The target is a MarR family transcriptional regulator from Saccharothrix, or possibly one domain of it. The binder is a 91-residue minibinder.

Target sequence: MDNEPLWSPVEQVYWLFTRAPEATLLPVYRISNRLKIQQPVVVDALRELVTQGRAHAVAGHRYELWGTPERAKQWTNDEPASPRSS

Starting binder sequence: SREEEDKLIKEVFRELLNEYFGGLLEIDEIDVLRGKKNLIIVHAFVKSLKKSNAELQDMIDDKIEEIIKEMAEKLKGKVPINFLDAHAEVV

In silico complex, binder last:
């Protein structure tokens, strides 16, 4: 159950990324817990943000970390990694 | 070397997770993700041994910032770090 209904989940997730000015990237479970939004809803929001060019994933071994495309560049050698299918 | 640094980072995180939550979790895997200019995120997957997954996850999340600060202190002078973050995900 959402605790902050003033914004869509898409805008809530984006807002969370912008509040972390350091090189912070977040896994889905941390986004879900901080926003009080269920993980499937967070995943859908992240996919929409990717479509809008406002989010990108950096893949670890068995997980993905999410942030803005600009932050994702700090975690790759050349360009941000695309989200992995799972 | 990077391999030696990664091993030390994983060892320190494992040590602290066991210190804070010994007996409550089993560490399945620890991975180190590196970015440019010594940016580091360490990500652990853990299994709950006694509590529900949600309860253990809340306990971990409550302490993770303290653990990150202790990791930074233990790694100071051994691994160059400009940014350190850590996650321990209950699976």
């Amino acid at each position: 159950m959402d605790n902050e209904p003033l914004w869509s989940p898409v805008e809530q997730v984006y807002w969370l990324f912008t509040r972390a000015p350091e090189a912070t990237l977040l896994p889905v479970y941390r986004i879900s817990n901080r926003l009080k939004i269920q993980q499937p809803v967070v995943v859908d929001a992240l996919r929409e943000l990717v479509t809008q060019g406002r989010a990108h994933a950096v893949a670890g071994h068995r997980y993905e970390l999410w942030g803005t495309p600009e932050r994702a560049k700090q975690w790759t050698n050349d360009e941000p990694a695309s989200p992995r299918s799972s | 070397s990077r391999e030696e640094e990664d091993k030390l980072i994983k060892e320190v995180f494992r040590e602290l997770l066991n210190e804070y939550f010994g007996g409550l979790l089993e560490i399945d895997e620890i991975d180190v993700l590196r970015g440019k200019k010594n940016l580091i995120i360490v990500h652990a997957f853990v299994k709950s041994l006694k509590k529900s997954n949600a309860e253990l996850q809340d306990m971990i999340d409550d302490k993770i910032e303290e653990i990150i600060k202790e990791m930074a202190e233990k790694l100071k002078g051994k691994v160059p770090i400009n940014f350190l973050d850590a996650h321990a995900e209950v699976v």

The site spans the target's loop around T24 and P27, the helical Y29 and R30, a loop carrying H61, R62 and Y63, the strand residues V58 and L65, and the helical Q74 and W75. The binder meets it mainly with three strands.

All structures and changes in binding here are predictions, not measurements. Each mutant is made from the incumbent, the best design so far, and is compared with it. Its mutations carry forward only if it comes out ahead.

Problem. Binder F45, on the second strand, rests against target R62 and Y63. With F45→K, is the binder predicted to become less sticky toward the target?

Solution. Yes, far less sticky. The mutant cannot be placed reliably on the target. Lysine probably fails twice over, removing an aromatic surface and bringing a positive charge near target R62.

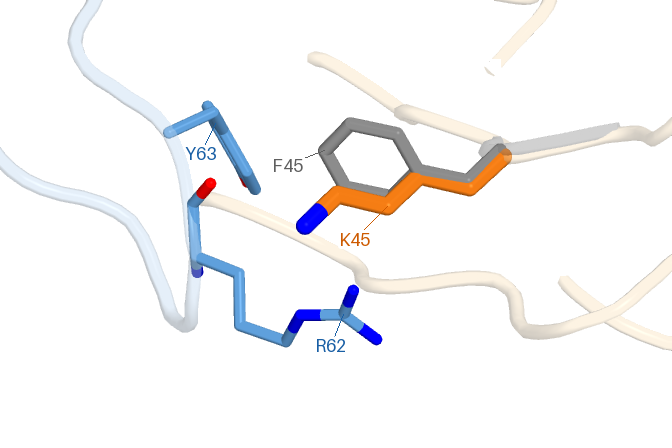
F45→K laid onto the earlier design's pose beside target R62 and Y63, with the old side chain gray, the new one orange and target residues blue. Dashes in these pictures mark polar contacts in a single prediction; only those that persist from model to model count as bonds in the text.

Problem. Explain briefly how F45→Y, at the same spot beside target R62 and Y63, changes predicted binding.

Solution. It erodes predicted binding. Tyrosine reaches both of the same partners, so the contacts do not explain the loss. Its hydroxyl may be costly to accommodate without a hydrogen-bond partner.

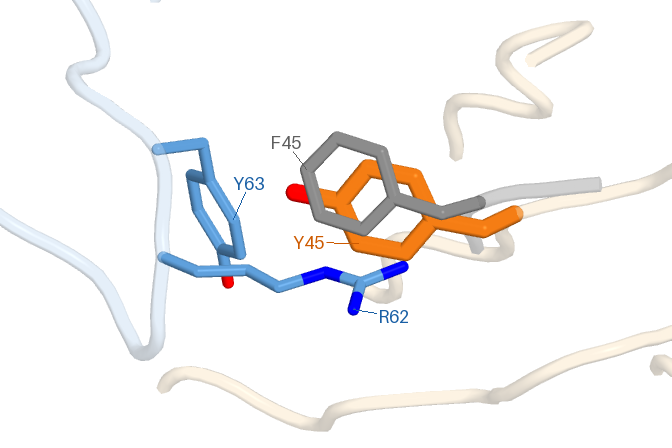
F45→Y with target R62 and Y63.

Problem. Binder H43, also on the second strand, lies against target P27 and Y63. Is H43→F expected to hold the target more firmly than the incumbent does?

Solution. No, far less firmly, and no dependable bound arrangement emerges. Phenylalanine is larger than histidine and lacks its ring nitrogens, so this spot may need a compact or partly polar ring.

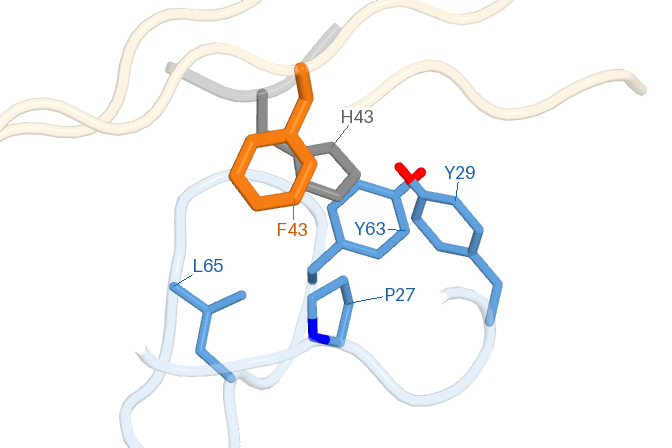
H43→F with target P27, Y29, Y63 and L65.

Problem. Binder E65, in the second helix, only grazes target R34. Comment on whether E65→I favours or disfavours predicted binding.

Solution. It does neither, and the incumbent stays. Isoleucine makes no lasting contact with the target. The glutamate's brush with the arginine apparently contributes little, despite their opposite charges.

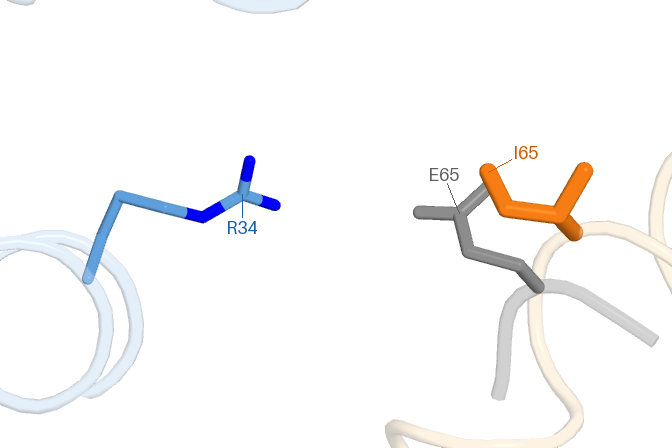
E65→I with target R34.

Problem. Binder K37 sits in the loop between the first two strands, with no regular partner on the target. Does K37→G make the modelled binder less sticky?

Solution. No, it is predicted to become stickier, and this mutant is the new incumbent. Glycine also stays clear of the target, but binder D85 gains a hydrogen bond to target T24. Glycine allows backbone angles that other residues resist, so it may ease the turn and let the sheet settle.

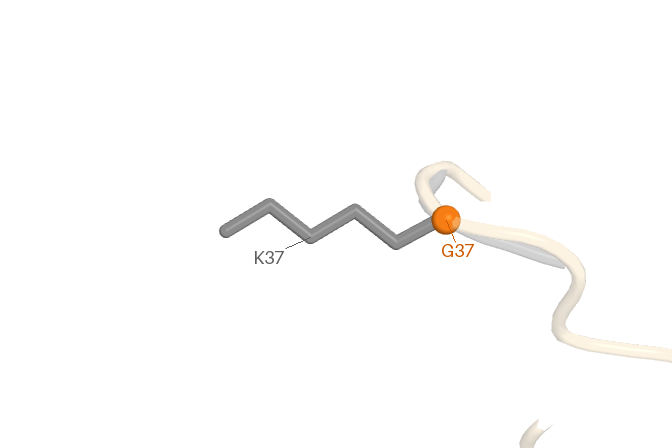
K37→G, with no target residue close enough to be drawn.

Problem. Binder D85, on the third strand, now hydrogen-bonds to target T24. What does D85→N do to computed binding?

Solution. It erodes it severely. Asparagine loses the hydrogen bond and only skims target T24. The two side chains are nearly the same shape, which suggests that the charged carboxylate, a stronger acceptor than an amide, is what matters.

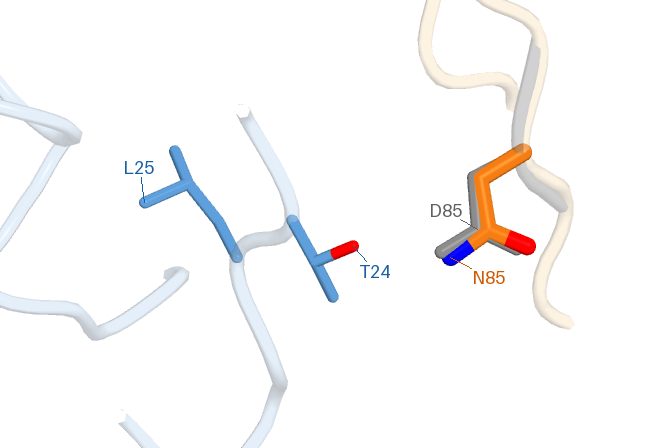
D85→N with target T24 and L25.

Problem. Binder E89, further along the third strand, leans on target Y29. Is the target predicted to be bound more firmly with E89→I?

Solution. No, much less firmly, and the complex has no trustworthy geometry. Glutamate can lay its flexible chain along a ring while keeping its charge in water. The shorter, branched isoleucine may be unable to fit that way.

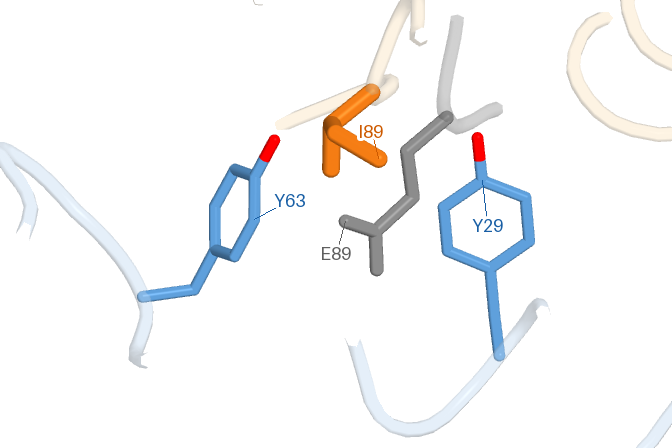
E89→I with target Y29 and Y63.

Problem. Binder F45 still sits against target R62 and Y63. Comment on whether F45→M is expected to favour or disfavour binding.

Solution. It disfavours predicted binding. Methionine loses target Y63 and hardly reaches R62, while binder D31 slips off target H61. Taken with the lysine and tyrosine mutants, this suggests that the position needs a ring that is both flat and nonpolar.

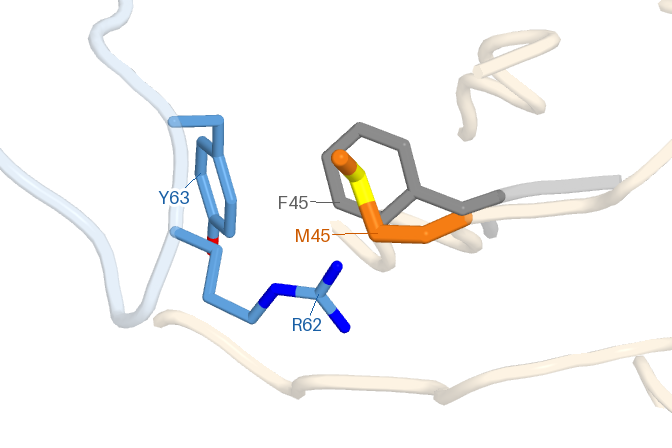
F45→M with target R62 and Y63.

Problem. Binder F83, on the third strand, nestles against target A23, T24 and W75. With F83→I, does predicted stickiness fall?

Solution. Yes, sharply. Isoleucine retains only a faint contact with target T24. Though hydrophobic, it is probably too small to bridge the target's loop and W75 as the phenyl ring does.

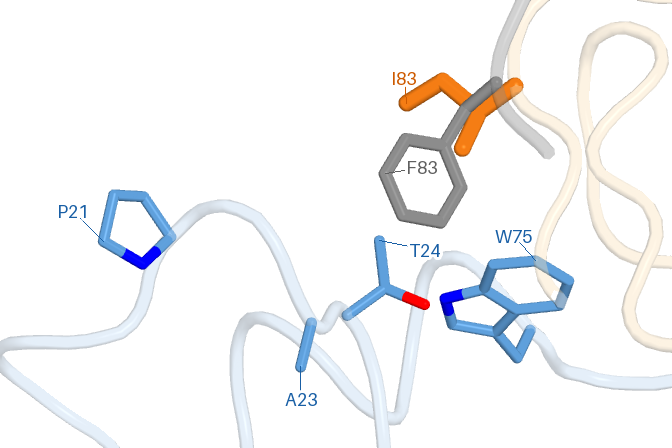
F83→I with target P21, A23, T24 and W75.

Problem. Binder H87, on the third strand, lies against target P27 and Y29 and hydrogen-bonds to target R30 and the L25 backbone. Explain how H87→Y changes modelled binding.

Solution. It boosts predicted binding, and the mutant becomes the incumbent. Tyrosine keeps the bond to the target's L25 backbone, adds one to T24, and presses against L26, P27, Y29 and R30. Binder L33 also reaches target Y63.

There are costs. The hydrogen bond to target R30 goes, binder D31 loses its contact with target H61 and its bond to Y63, and binder A88 loses its backbone bond to target Y29. The longer ring and its hydroxyl seem to fit the target's loop well enough to outweigh these.

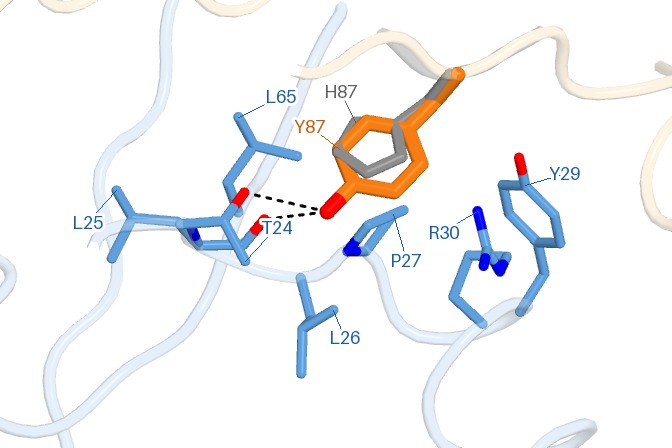
H87→Y with target T24, L25, L26, P27, Y29, R30 and L65.

Problem. Binder K36, in a loop, forms a backbone-to-backbone hydrogen bond with target Q74 and touches N77. Binder F45 covers target R62 and Y63. Are K36→P and F45→I together expected to give a firmer hold?

Solution. No, a far weaker one, with no credible placement on the target. Proline constrains the loop and cannot donate a backbone hydrogen bond, while isoleucine removes the ring at binder position 45. Either could be responsible.

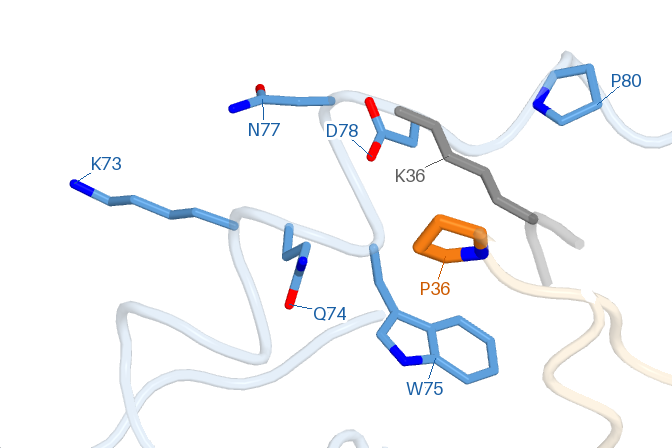
K36→P with target K73, Q74, W75, N77, D78 and P80.

Problem. Binder L33, on the first strand, fits against target V58, Y63 and W75. Comment on whether L33→I favours or disfavours computed binding.

Solution. It disfavours it. Isoleucine touches target Y63 and L65 but loses V58 and W75, and binder D31's renewed hydrogen bonds to target Y63 and the H61 backbone do not compensate. Branching nearer the backbone likely puts the same bulk in a less useful place.

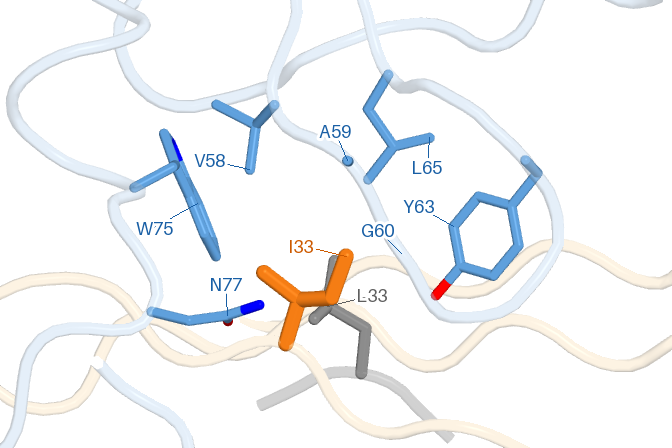
L33→I with target V58, Y63, L65, W75 and their neighbours.

Problem. Binder I41, on the second strand, sits among target L25, L65 and W75. Is the I41→Y mutant predicted to be less sticky?

Solution. Yes, far less. Tyrosine keeps target L65 and W75 and trades L25 for Y63. Binder D31 regains its contact with target H61 and its hydrogen bonds, but binder L33 loses target Y63, binder H43 loses target P27, and binder D85 loses its bond to target T24. The large ring seems to crowd the centre and displace its neighbours.

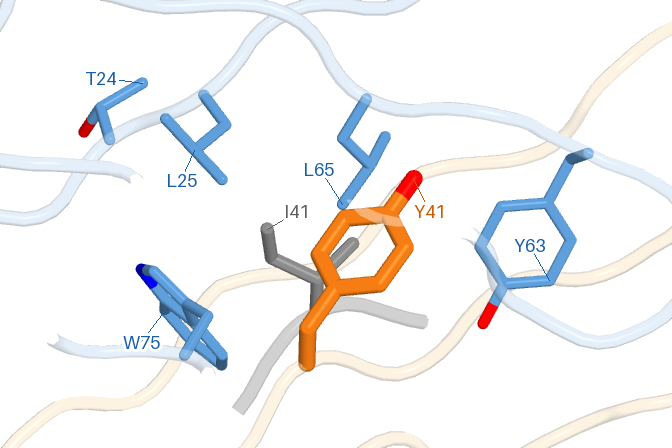
I41→Y with target T24, L25, Y63, L65 and W75.

Problem. Binder Y87 hydrogen-bonds to target T24 and the L25 backbone and lies against L26, P27, Y29 and R30. Briefly, how does Y87→V change predicted binding?

Solution. It erodes it greatly. Valine keeps only target P27 and Y29, and binder H43 loses target P27. Binder D85 gains a salt bridge to target R30, and the backbones of binder A86 and A88 bond to target R30 and Y29 respectively, but these are not enough. Histidine and tyrosine both offer the target's loop a hydrogen-bonding ring, which is probably what valine lacks.

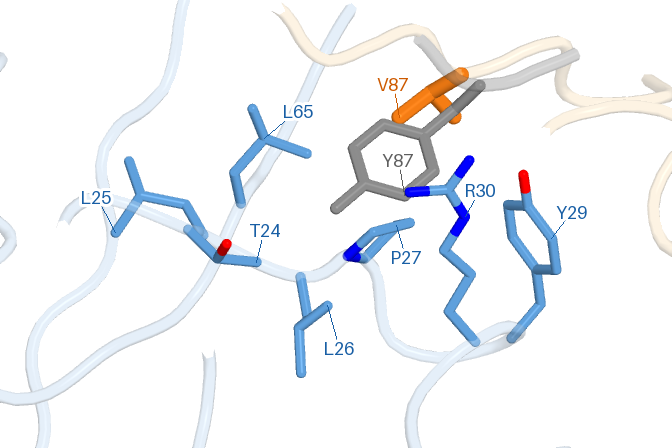
Y87→V with target T24, L25, L26, P27, Y29, R30 and L65.

Problem. Binder R2, in the first helix, has no consistent contact with the target, and binder I40, on the second strand, just brushes target W75. Do R2→M and I40→V together leave the target more firmly bound in the prediction?

Solution. Yes, more firmly, and both pass into the new incumbent. Methionine stays away from the target, and valine still just brushes target W75. Elsewhere, binder D61 gains a salt bridge to target R30 and binder F83 reaches target P21. An indirect adjustment of the fold is plausible, but neither mutation can be credited alone.

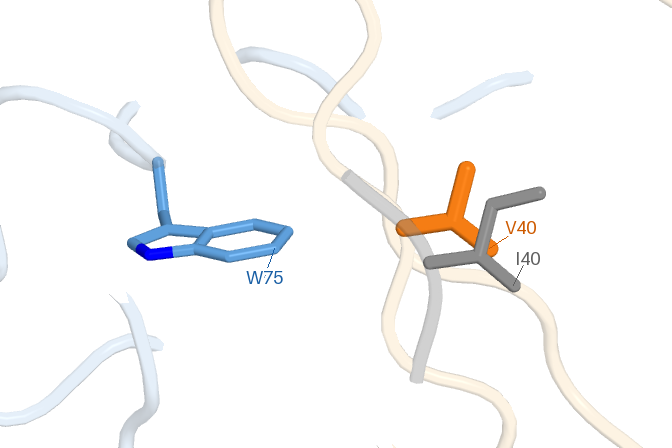
I40→V with target W75.

Problem. Binder A88, on the third strand, is in marginal contact with target Y29. Comment on whether A88→V favours or disfavours modelled binding.

Solution. It strongly disfavours it. Valine's backbone hydrogen-bonds to target Y29 and binder Y87 picks up target L26, but binder D61 loses its salt bridge to target R30. The added bulk may shift the neighbouring helix that carries D61.

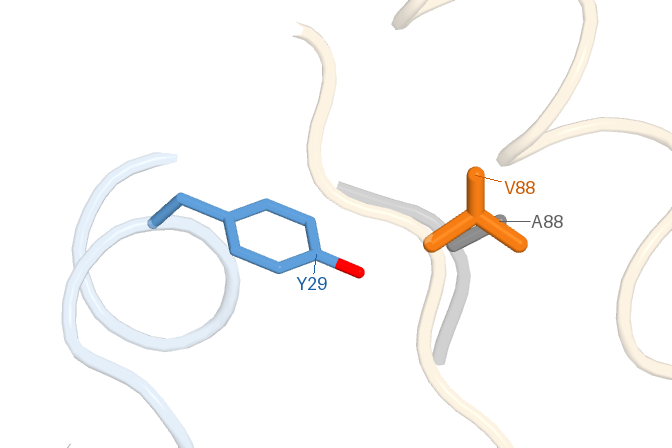
A88→V with target Y29.

Problem. Binder D31, on the first strand, rests against target Y63. With D31→L, is the binder expected to become less sticky?

Solution. Yes, much less, and its position on the target becomes uncertain. Aspartate hydrogen-bonds here in several earlier designs and sits near target R62, so the spot probably suits a small acid better than a hydrophobic group.

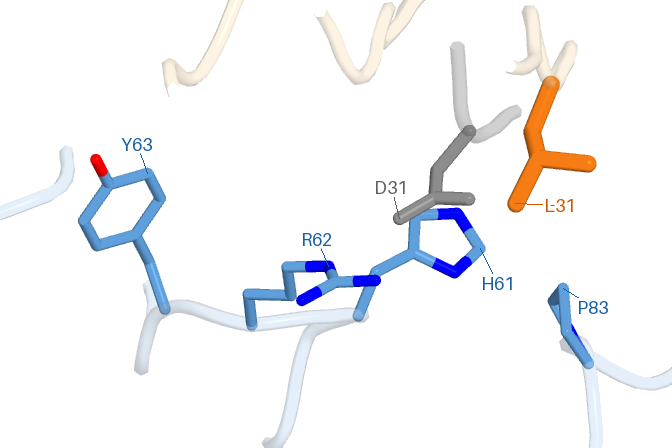
D31→L with target H61, R62, Y63 and P83.

Problem. Binder E29, on the first strand, forms a salt bridge with target R62, and binder I64, in the second helix, lightly touches target R30. Explain how E29→D with I64→A changes predicted binding.

Solution. The pair erodes it. Aspartate loses the salt bridge and only skims target H61 and R62, while alanine has no lasting target contact. The shorter acid may fall short of the arginine, or alanine may weaken the binder's own packing, and this mutant cannot separate the two.

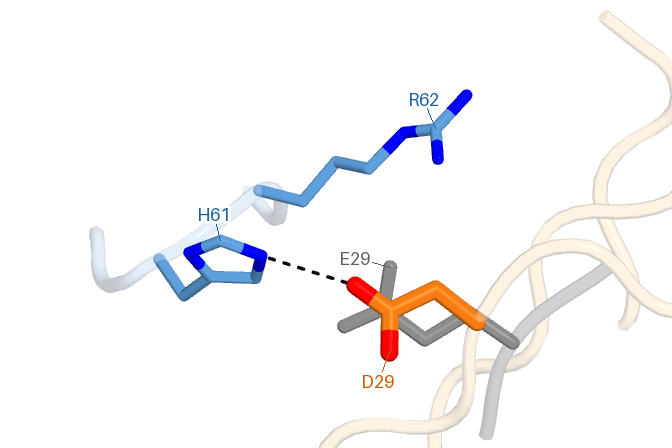
E29→D with target H61 and R62.

Problem. Binder L39, on the second strand, lies against target Q74 and W75, and binder F83 against target P21, A23, T24 and W75. Is L39→V with F83→L predicted to hold the target more firmly?

Solution. No, far less firmly, and no convincing complex results. Both mutations shrink side chains around target W75, probably leaving it poorly covered. That agrees with F83→I, although the blame here cannot be divided.

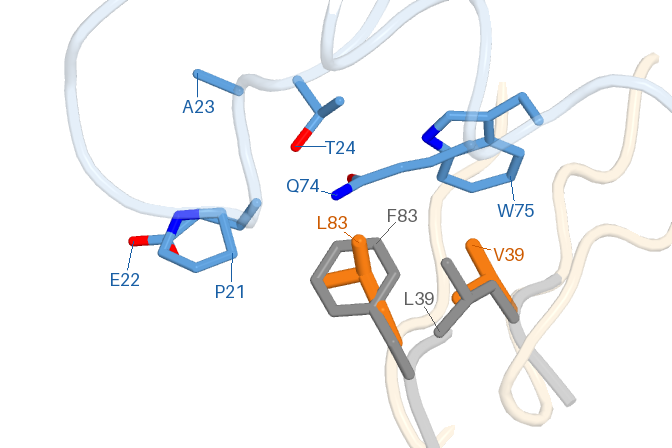
F83→L and L39→V with target P21, E22, A23, T24, Q74 and W75.

The best design overall carries R2→M, K37→G, I40→V and H87→Y. It is predicted to bind far better than the starting design, and its interface is modelled with confidence.

Final binder sequence: SMEEEDKLIKEVFRELLNEYFGGLLEIDEIDVLRGKGNLVIVHAFVKSLKKSNAELQDMIDDKIEEIIKEMAEKLKGKVPINFLDAYAEVV

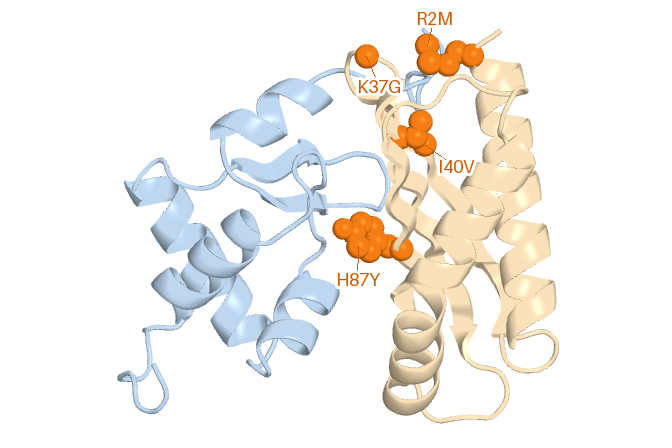
The whole final complex, with the target pale blue, the binder pale orange and the side chains that differ from the start as orange spheres.

For this target, the predictions favour a closely fitted hydrophobic centre, with binder L33, L39, I41 and F83 gathered around target W75 and, between them, covering V58, L65 and A23. Beside target Y63 they favour histidine at binder position 43 and phenylalanine at 45. The target's loop around T24 is best served by a hydrogen-bonding ring at binder 87, tyrosine above all, and aspartate at 85.

At the edges, the favoured design offers acids: binder D28 and E29 to target R62, binder D31 to target Y63, binder E89 to target Y29, and binder D61 to target R30. It also keeps the backbone bond from binder K36 to target Q74, with glycine next door at binder 37.

The predictions argue against extra bulk at binder 41, 43 or 88, earlier branching at 33, loss of the rings at 45, 83 or 87, and removal of the acids at 31, 85 or 89. Even near-identical replacements can cost predicted binding, and a new hydrogen bond is no assurance of a gain when other contacts are lost with it.